Researcher: The target is a 4'-phosphopantetheinyl transferase domain-containing protein: MIGNDIIDLRQAMLESNWRRKGYLDKLFSTKEQNWILKAKDQTQMVWLLWSMKESAYKIHSRRNNWRAFAPLKLTCQTLEIKGERVTGNVQCENITFFTQSMLSQHFIHTVATEQYPLPTIKVSISSYNPMDPSYRNTDPATVSHHGRYLALAYL

The starting binder is an antibody Fv: VH: EVQLVESGGGLVQPGGSLRLSCAASGFTFDDYRMHWVRQAPGKGLEWVGWIIPDDGDTNYADSVKGRFTISADTSKNTAYLQMNSLRAEDTAVYYCARREDAEPPRPNPRIALDYWGQGTLVTVSS VL: DIQMTQSPSSLSASVGDRVTITCRASQDIYNNLAWYQQKPGKAPKLLIYSASSLESGVPSRFSGSGSGTDFTLTISSLQPEDFATYYCQQTFDLPFTFGQGTKVEIK

A model of the two together, with the target as the first chain:
Amino acid sequence: MIGNDIIDLRQAMLESNWRRKGYLDKLFSTKEQNWILKAKDQTQMVWLLWSMKESAYKIHSRRNNWRAFAPLKLTCQTLEIKGERVTGNVQCENITFFTQSMLSQHFIHTVATEQYPLPTIKVSISSYNPMDPSYRNTDPATVSHHGRYLALAYL
Amino acid sequence: EVQLVESGGGLVQPGGSLRLSCAASGFTFDDYRMHWVRQAPGKGLEWVGWIIPDDGDTNYADSVKGRFTISADTSKNTAYLQMNSLRAEDTAVYYCARREDAEPPRPNPRIALDYWGQGTLVTVSS
Amino acid sequence: DIQMTQSPSSLSASVGDRVTITCRASQDIYNNLAWYQQKPGKAPKLLIYSASSLESGVPSRFSGSGSGTDFTLTISSLQPEDFATYYCQQTFDLPFTFGQGTKVEIK
Repeated sequence: MIGNDIIDLRQAMLESNWRRKGYLDKLFSTKEQNWILKAKDQTQMVWLLWSMKESAYKIHSRRNNWRAFAPLKLTCQTLEIKGERVTGNVQCENITFFTQSMLSQHFIHTVATEQYPLPTIKVSISSYNPMDPSYRNTDPATVSHHGRYLALAYL
Repeated sequence: EVQLVESGGGLVQPGGSLRLSCAASGFTFDDYRMHWVRQAPGKGLEWVGWIIPDDGDTNYADSVKGRFTISADTSKNTAYLQMNSLRAEDTAVYYCARREDAEPPRPNPRIALDYWGQGTLVTVSS
Repeated sequence: DIQMTQSPSSLSASVGDRVTITCRASQDIYNNLAWYQQKPGKAPKLLIYSASSLESGVPSRFSGSGSGTDFTLTISSLQPEDFATYYCQQTFDLPFTFGQGTKVEIK
């Protein structure tokens, strides 16, 4: 089972001010906040960590068939950054989710899985057309959209 | 009870200045972005600009950029609109309105002006 | 700037009529559209956000639909208190422009 999350960075800035008082405390552990504060690009780190939590949550919510999202219970444990690619993991209770992310100036996309080593996952990122649902006919394992972007992932 | 109360409107000559205030109460001011919207007599709504009070970031419509400045004092729960080099076409009722600063990105965020003040009239005339 | 064009600019209707107002964006704004109601001498009031989400406390006779460039506000059975001017606003990109407005009058 895989989950994904895409974040349109321009749209995220129009929607949300992560520097607002109490914001980081509600969503991120002390370790995660240290990563954000020490990052060269703090905004990118915020949305990377968030996309990791959301991707893992998609798997967790499908298993448990419930909608409660508790971001502090989904803890990013490791990050390995190689250029525009990041691998890491998210811990929730006794379950570890393994992630891979693509960073760009325009979006961040993360895929999470329970499998290690990471399986081969095909990713398609394109312009989101809310009036055209035909991408569903390609049978993606997981789908995410935000702002201008649609992200499909296939096993 | 949510309240937004504009003040500081009045009659001013072309080239003059005015400072409008928007006093907020009944909600956590820092959780919102504050907008200014104006309406010329008998005309539609025109977005003027916004401020993110917590960090002071602003943006403006081209029609007012360079002449108008939005600021906020979070200790007083108040947003301000400083209007300089006023022109006849700036004559309008000026509204302040709030927009919730959203949580992390999601598909259908509530990005809308969910509460408006009653407005204050600015008349620019010789 | 994204231009928002409302149609019609005005209409006359009777209590109980179904009223439809359209709003067209000059580019794709996805679902980033809000609808407001304004009565004479009053501030605007939010009706709909995200194209189709009804604001709390707004009567269910109001509904919004559409995405992309074409959007519709519908009043299923017009009431006396619904005679007002209606505005759409795009919330996709700065500046957050409004439509010109649609005045709904008593027939």

How does it sit?

Modeller: Every structure and outcome here is computed, and none is measured. Numbering is sequential along each chain. Binder residues carry HC or LC, for heavy or light chain, and all others are the target's.

The long CDR-H3 loop runs past Glu15 and Arg20 to Trp47 and Trp50. Both chains touch Leu14, while the LC also covers Arg10, Pro130 and Arg148.

Researcher: HC Arg99 hydrogen-bonds to the Leu14 and Glu15 backbone, and HC Pro109 rests against Glu15. Are HC Arg99→Leu and HC Pro109→Trp likely to hurt the interaction?

Modeller: Yes, predicted binding is far worse, with no reliable placement. Leucine cannot make those side-chain bonds, and tryptophan may crowd the loop. The baseline, our best design so far, remains the start.

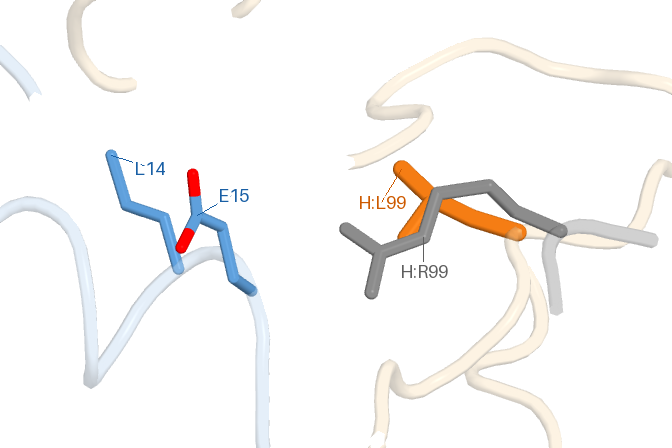
HC Arg99→Leu near Leu14 and Glu15, with the old side chain gray, the new one orange and target residues blue. Each close-up shows one of several predicted models, with close polar atoms joined by dashes; the text counts only contacts that most of the models share.

Researcher: HC Asp101 contacts Ser16 and Asn17 and salt-bridges Arg20. HC Pro104 touches Tyr23, Leu27 and Trp50, while HC Arg106 grazes Glu15 and His146. Does HC Asp101→Lys with HC Pro104→Ser and HC Arg106→Leu gain or lose affinity?

Modeller: It loses heavily in the prediction and is dropped. No convincing complex emerges. Lysine may repel Arg20, though the changes cannot be separated.

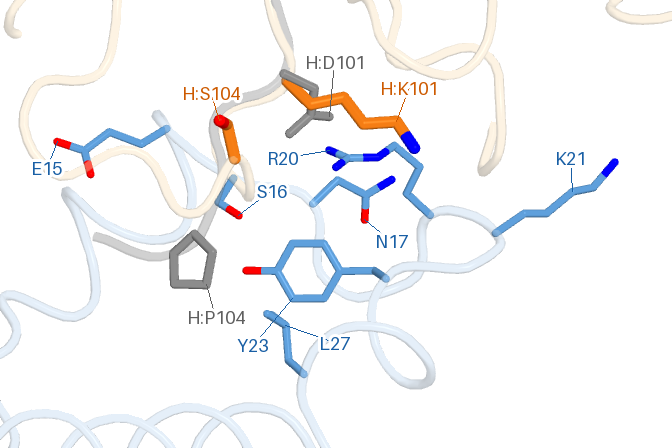
HC Pro104→Ser and HC Asp101→Lys, overlaid on the earlier pose near Asn17, Arg20, Tyr23 and Leu27.

Researcher: At two of those same positions, what happens with HC Pro104→Tyr and HC Arg106→Ser?

Modeller: Predicted affinity rises, and both enter the baseline. HC Tyr104 lies against Trp50, and the backbones of HC Ser106 and HC Glu103 bond to Glu15 and Tyr23 respectively. Replacing a rigid proline and a long arginine may let the loop settle better.

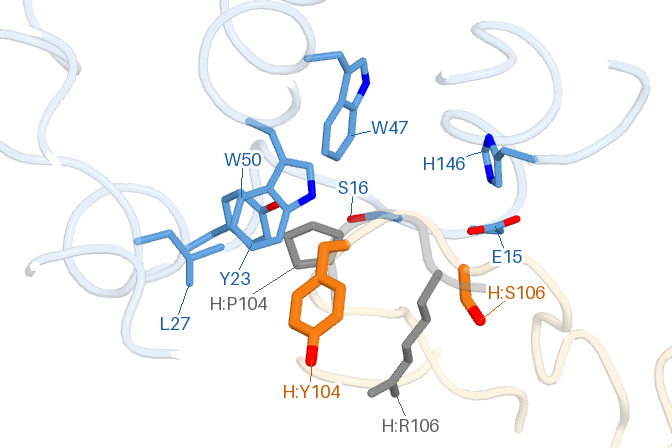
HC Pro104→Tyr and HC Arg106→Ser near Glu15, Tyr23 and Trp50.

Researcher: HC Pro105 nestles against Ile7, Trp47 and His146. Would HC Pro105→Tyr hurt, together with HC Asp101→Thr beside Arg20?

Modeller: Yes, modelled binding weakens, so neither stays. The tyrosine adds contacts with Asp5 and Trp50, but threonine gives up the Arg20 salt bridge. The contacts do not settle the cause; proline's shaping of the loop may matter.

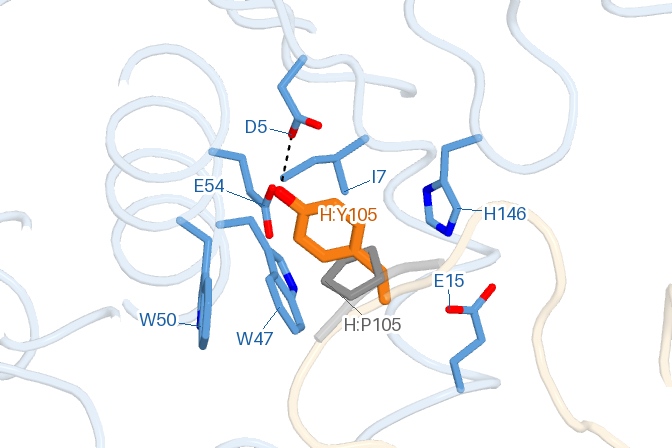
HC Pro105→Tyr among Asp5, Ile7, Trp47, Trp50 and His146.

Researcher: HC Asp54 touches Arg20 and bonds to the Lys21 backbone. Does HC Asp54→Gln gain or lose, combined with HC Asp101→Lys by Arg20 and HC Pro109→Lys by Glu15?

Modeller: It is predicted to lose badly, has no dependable pose and is discarded. Removing two acids and adding two lysines probably suits this basic stretch poorly.

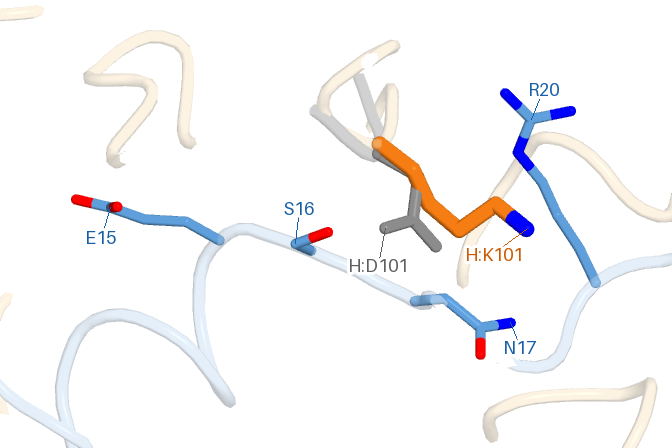
HC Asp101→Lys near Ser16, Asn17 and Arg20.

Researcher: LC Tyr30 leans on Arg148. What happens with LC Tyr30→Val plus HC Asp101→Ala, at the Arg20 salt bridge?

Modeller: Computed affinity holds about steady, and the baseline stands. Valine touches Pro130 and Arg148, while alanine keeps only Asn17. The salt bridge seems dispensable, perhaps offset by new backbone bonds nearby.

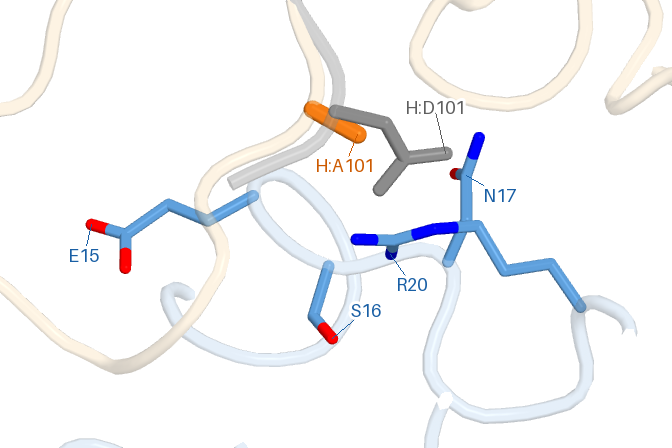
HC Asp101→Ala near Ser16, Asn17 and Arg20.

Researcher: HC Arg33 bonds to the Met13 and Leu14 backbone, HC Glu100 skims Glu15, and HC Tyr104 meets Trp50. Are HC Arg33→His, HC Glu100→Trp and HC Tyr104→Ser harmful?

Modeller: No, predicted binding stays about the same, and they are not adopted. Histidine loses those bonds, tryptophan hardly engages, and LC Asn32 gains a bond to Gln11. Serine still reaches Trp50, so a ring there appears optional.

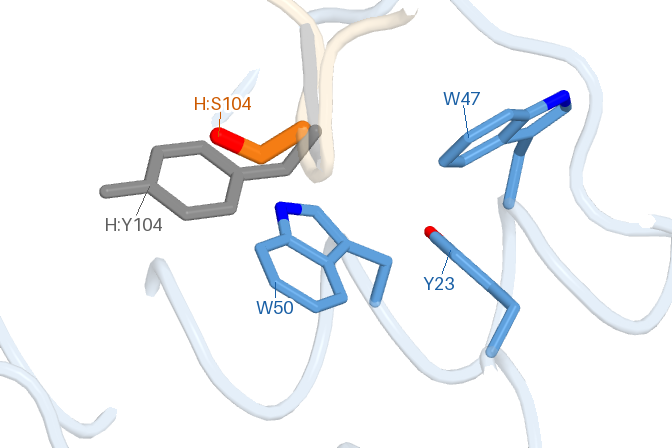
HC Tyr104→Ser near Tyr23, Trp47 and Trp50.

Researcher: HC Pro107 touches His145, and LC Asp93 brushes Arg10. Does HC Pro107→Gln with LC Asp93→Asn and HC Arg33→Lys, at that same backbone, gain or lose?

Modeller: It loses a great deal of predicted affinity and is set aside. Lysine keeps only the Leu14 bond, and asparagine bonds to Arg10. Glutamine finds no lasting partner, and other CDR-H3 contacts slip. Since histidine was tolerated at HC position 33, the lost proline is a plausible suspect.

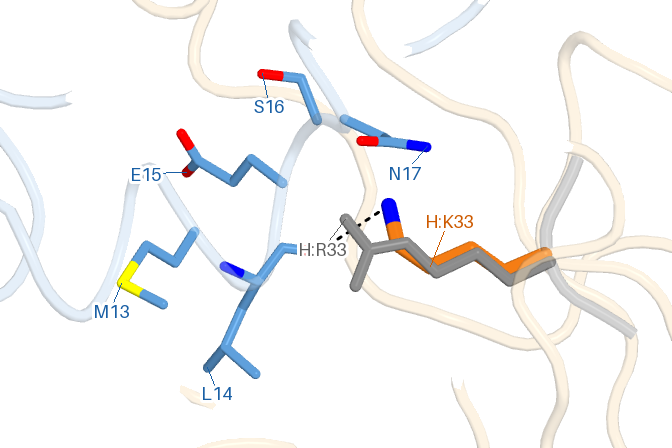
HC Arg33→Lys near Met13, Leu14 and Glu15.

Researcher: HC Tyr104 sits on Trp50, and the HC Ser106 backbone bonds to Glu15. What follows from HC Tyr104→Arg and HC Ser106→Pro?

Modeller: Expected affinity falls sharply, so the baseline stays. Arginine reaches Trp50 and Phe69 and salt-bridges Glu54, but the Glu15 bond disappears. Proline has no backbone NH to donate, which may explain the loss.

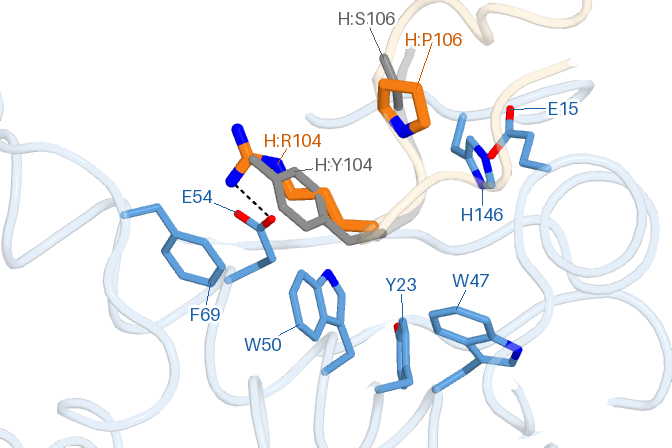
HC Tyr104→Arg and HC Ser106→Pro near Glu15, Trp50, Glu54 and Phe69.

Researcher: HC Arg99 now bonds only to the Leu14 backbone, and LC Asn31 hardly reaches Pro130. Would HC Arg99→Gln and LC Asn31→Tyr hurt?

Modeller: No, they are predicted to help, and both join the baseline. Glutamine preserves the bond. Tyrosine covers Tyr128, Pro130 and Gly147 and bonds to the Gly147 backbone, plausibly filling an underused patch.

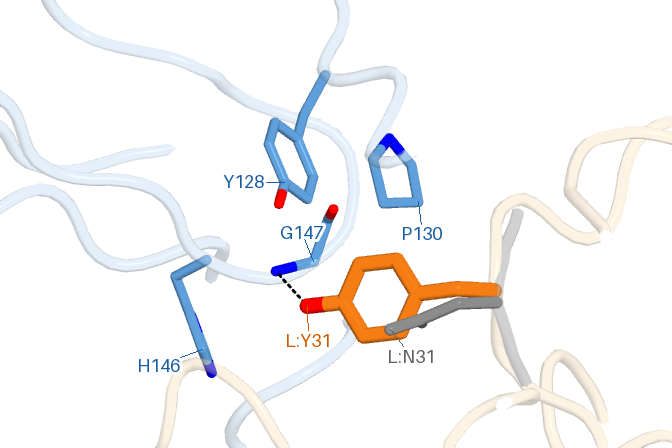
LC Asn31→Tyr near Tyr128, Pro130 and Gly147.

Researcher: The HC Ala102 backbone bonds to Glu15, Ser16 and Arg20. Does HC Ala102→Asn gain or lose, paired with LC Tyr31→Phe on that patch?

Modeller: It loses modelled affinity and is not kept. Asparagine adds contact with Glu15, but the Arg20 bond goes. Phenylalanine loses Gly147, suggesting the tyrosine's hydroxyl matters, although either change could be responsible.

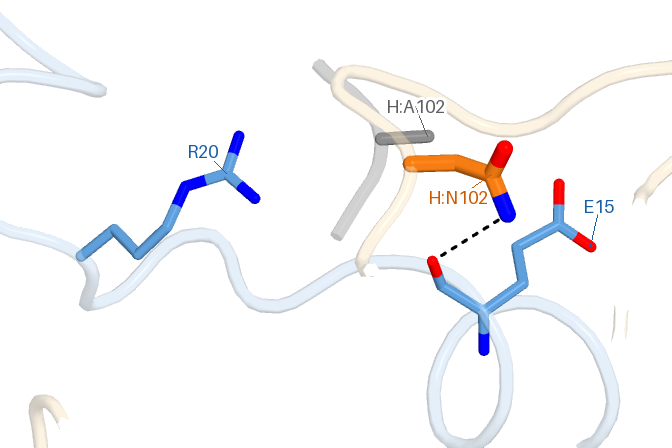
HC Ala102→Asn near Glu15 and Arg20.

Researcher: HC Asp55 bonds to Asn17, and HC Asp101 still pairs with Arg20. What happens with HC Asp55→Gln and HC Asp101→Tyr?

Modeller: Predicted affinity is about level, leaving the baseline unchanged. Glutamine keeps Asn17 and reaches Arg19, while tyrosine lies along Ser16, Asn17 and Arg20. Added packing may balance the lost polar bonds.

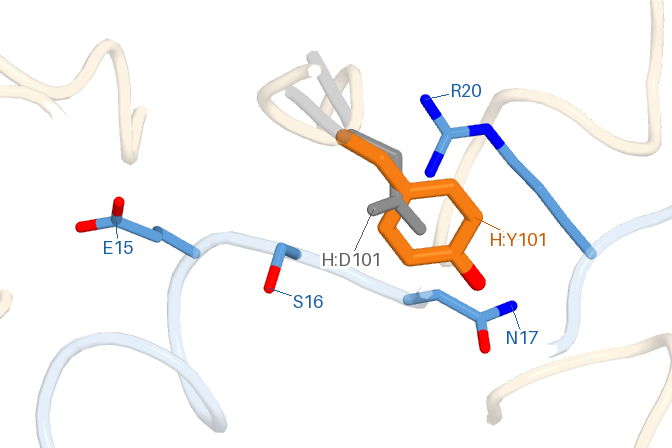
HC Asp101→Tyr near Ser16, Asn17 and Arg20.

Researcher: LC Asn32 bonds to Gln11, LC Phe96 touches Leu14, and HC Ser106 holds Glu15. Are LC Asn32→Pro, LC Phe96→Glu and HC Ser106→Asp damaging?

Modeller: Yes, severely so in the prediction, and none is retained. The Gln11 bond, that Leu14 contact and HC Asp101's salt bridge vanish. Aspartate keeps the backbone bond but may repel Glu15, and glutamate probably suits greasy Leu14 poorly.

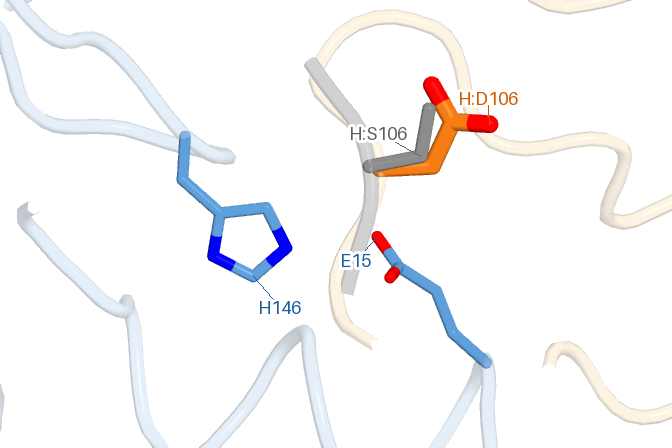
HC Ser106→Asp near Glu15 and His146.

Researcher: HC Ile52 rests against Asn17. Does HC Ile52→Asn gain or lose alongside HC Asp55→Gln and HC Asp101→Tyr, the earlier pair by Asn17 and Arg20?

Modeller: It gains predicted affinity and becomes the baseline. HC Asn52 scarcely touches Asn17, but HC Tyr101 now bonds to it, and HC Gln55 adds a bond to the Arg19 backbone. The pair alone was neutral, so HC Ile52→Asn makes the difference in this setting, perhaps by letting its neighbours reposition.

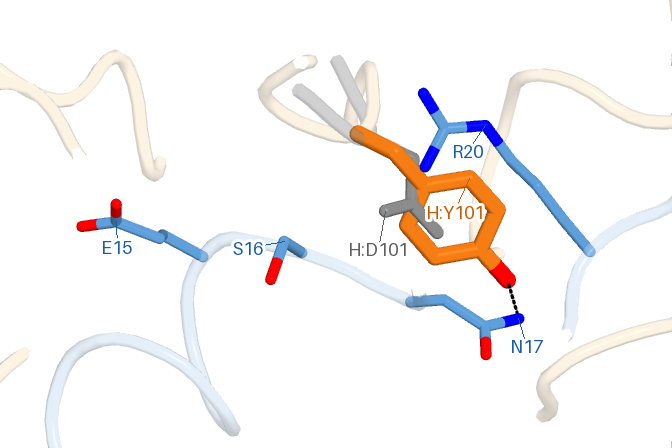
HC Asp101→Tyr near Glu15, Ser16, Asn17 and Arg20.

Researcher: Which design is best overall?

Modeller: That last variant, predicted with a confident interface to bind far better than the start: VH: EVQLVESGGGLVQPGGSLRLSCAASGFTFDDYRMHWVRQAPGKGLEWVGWINPDQGDTNYADSVKGRFTISADTSKNTAYLQMNSLRAEDTAVYYCARQEYAEYPSPNPRIALDYWGQGTLVTVSS VL: DIQMTQSPSSLSASVGDRVTITCRASQDIYYNLAWYQQKPGKAPKLLIYSASSLESGVPSRFSGSGSGTDFTLTISSLQPEDFATYYCQQTFDLPFTFGQGTKVEIK

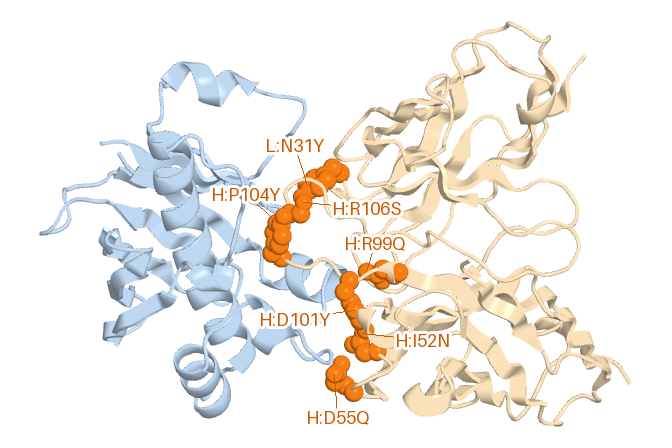
The final complex, with the target pale blue, the binder pale orange and side chains differing from the start as orange spheres.

Researcher: What does this target want from a binder?

Modeller: The predictions favor hydrophobic side chains around Leu14, from HC Trp50, HC Ile111, LC Leu94 and LC Phe96, and hydrogen-bond donors at HC positions 33 and 99 facing the target backbone. Around Asn17 to Arg20, they favor HC Asn52, HC Gln55 and HC Tyr101 together. LC Tyr31 offers a ring and a hydroxyl to the Tyr128 and Gly147 patch.

In CDR-H3, they favor HC Ala102 and HC Ser106 bonding to Glu15 through their backbones, HC Tyr104 or possibly serine against Trp50, and prolines at HC positions 105, 107 and 109. They argue against lysine facing Arg20, proline or an acid at HC position 106, and charge beside Leu14 at LC position 96, though each warning comes from combined changes.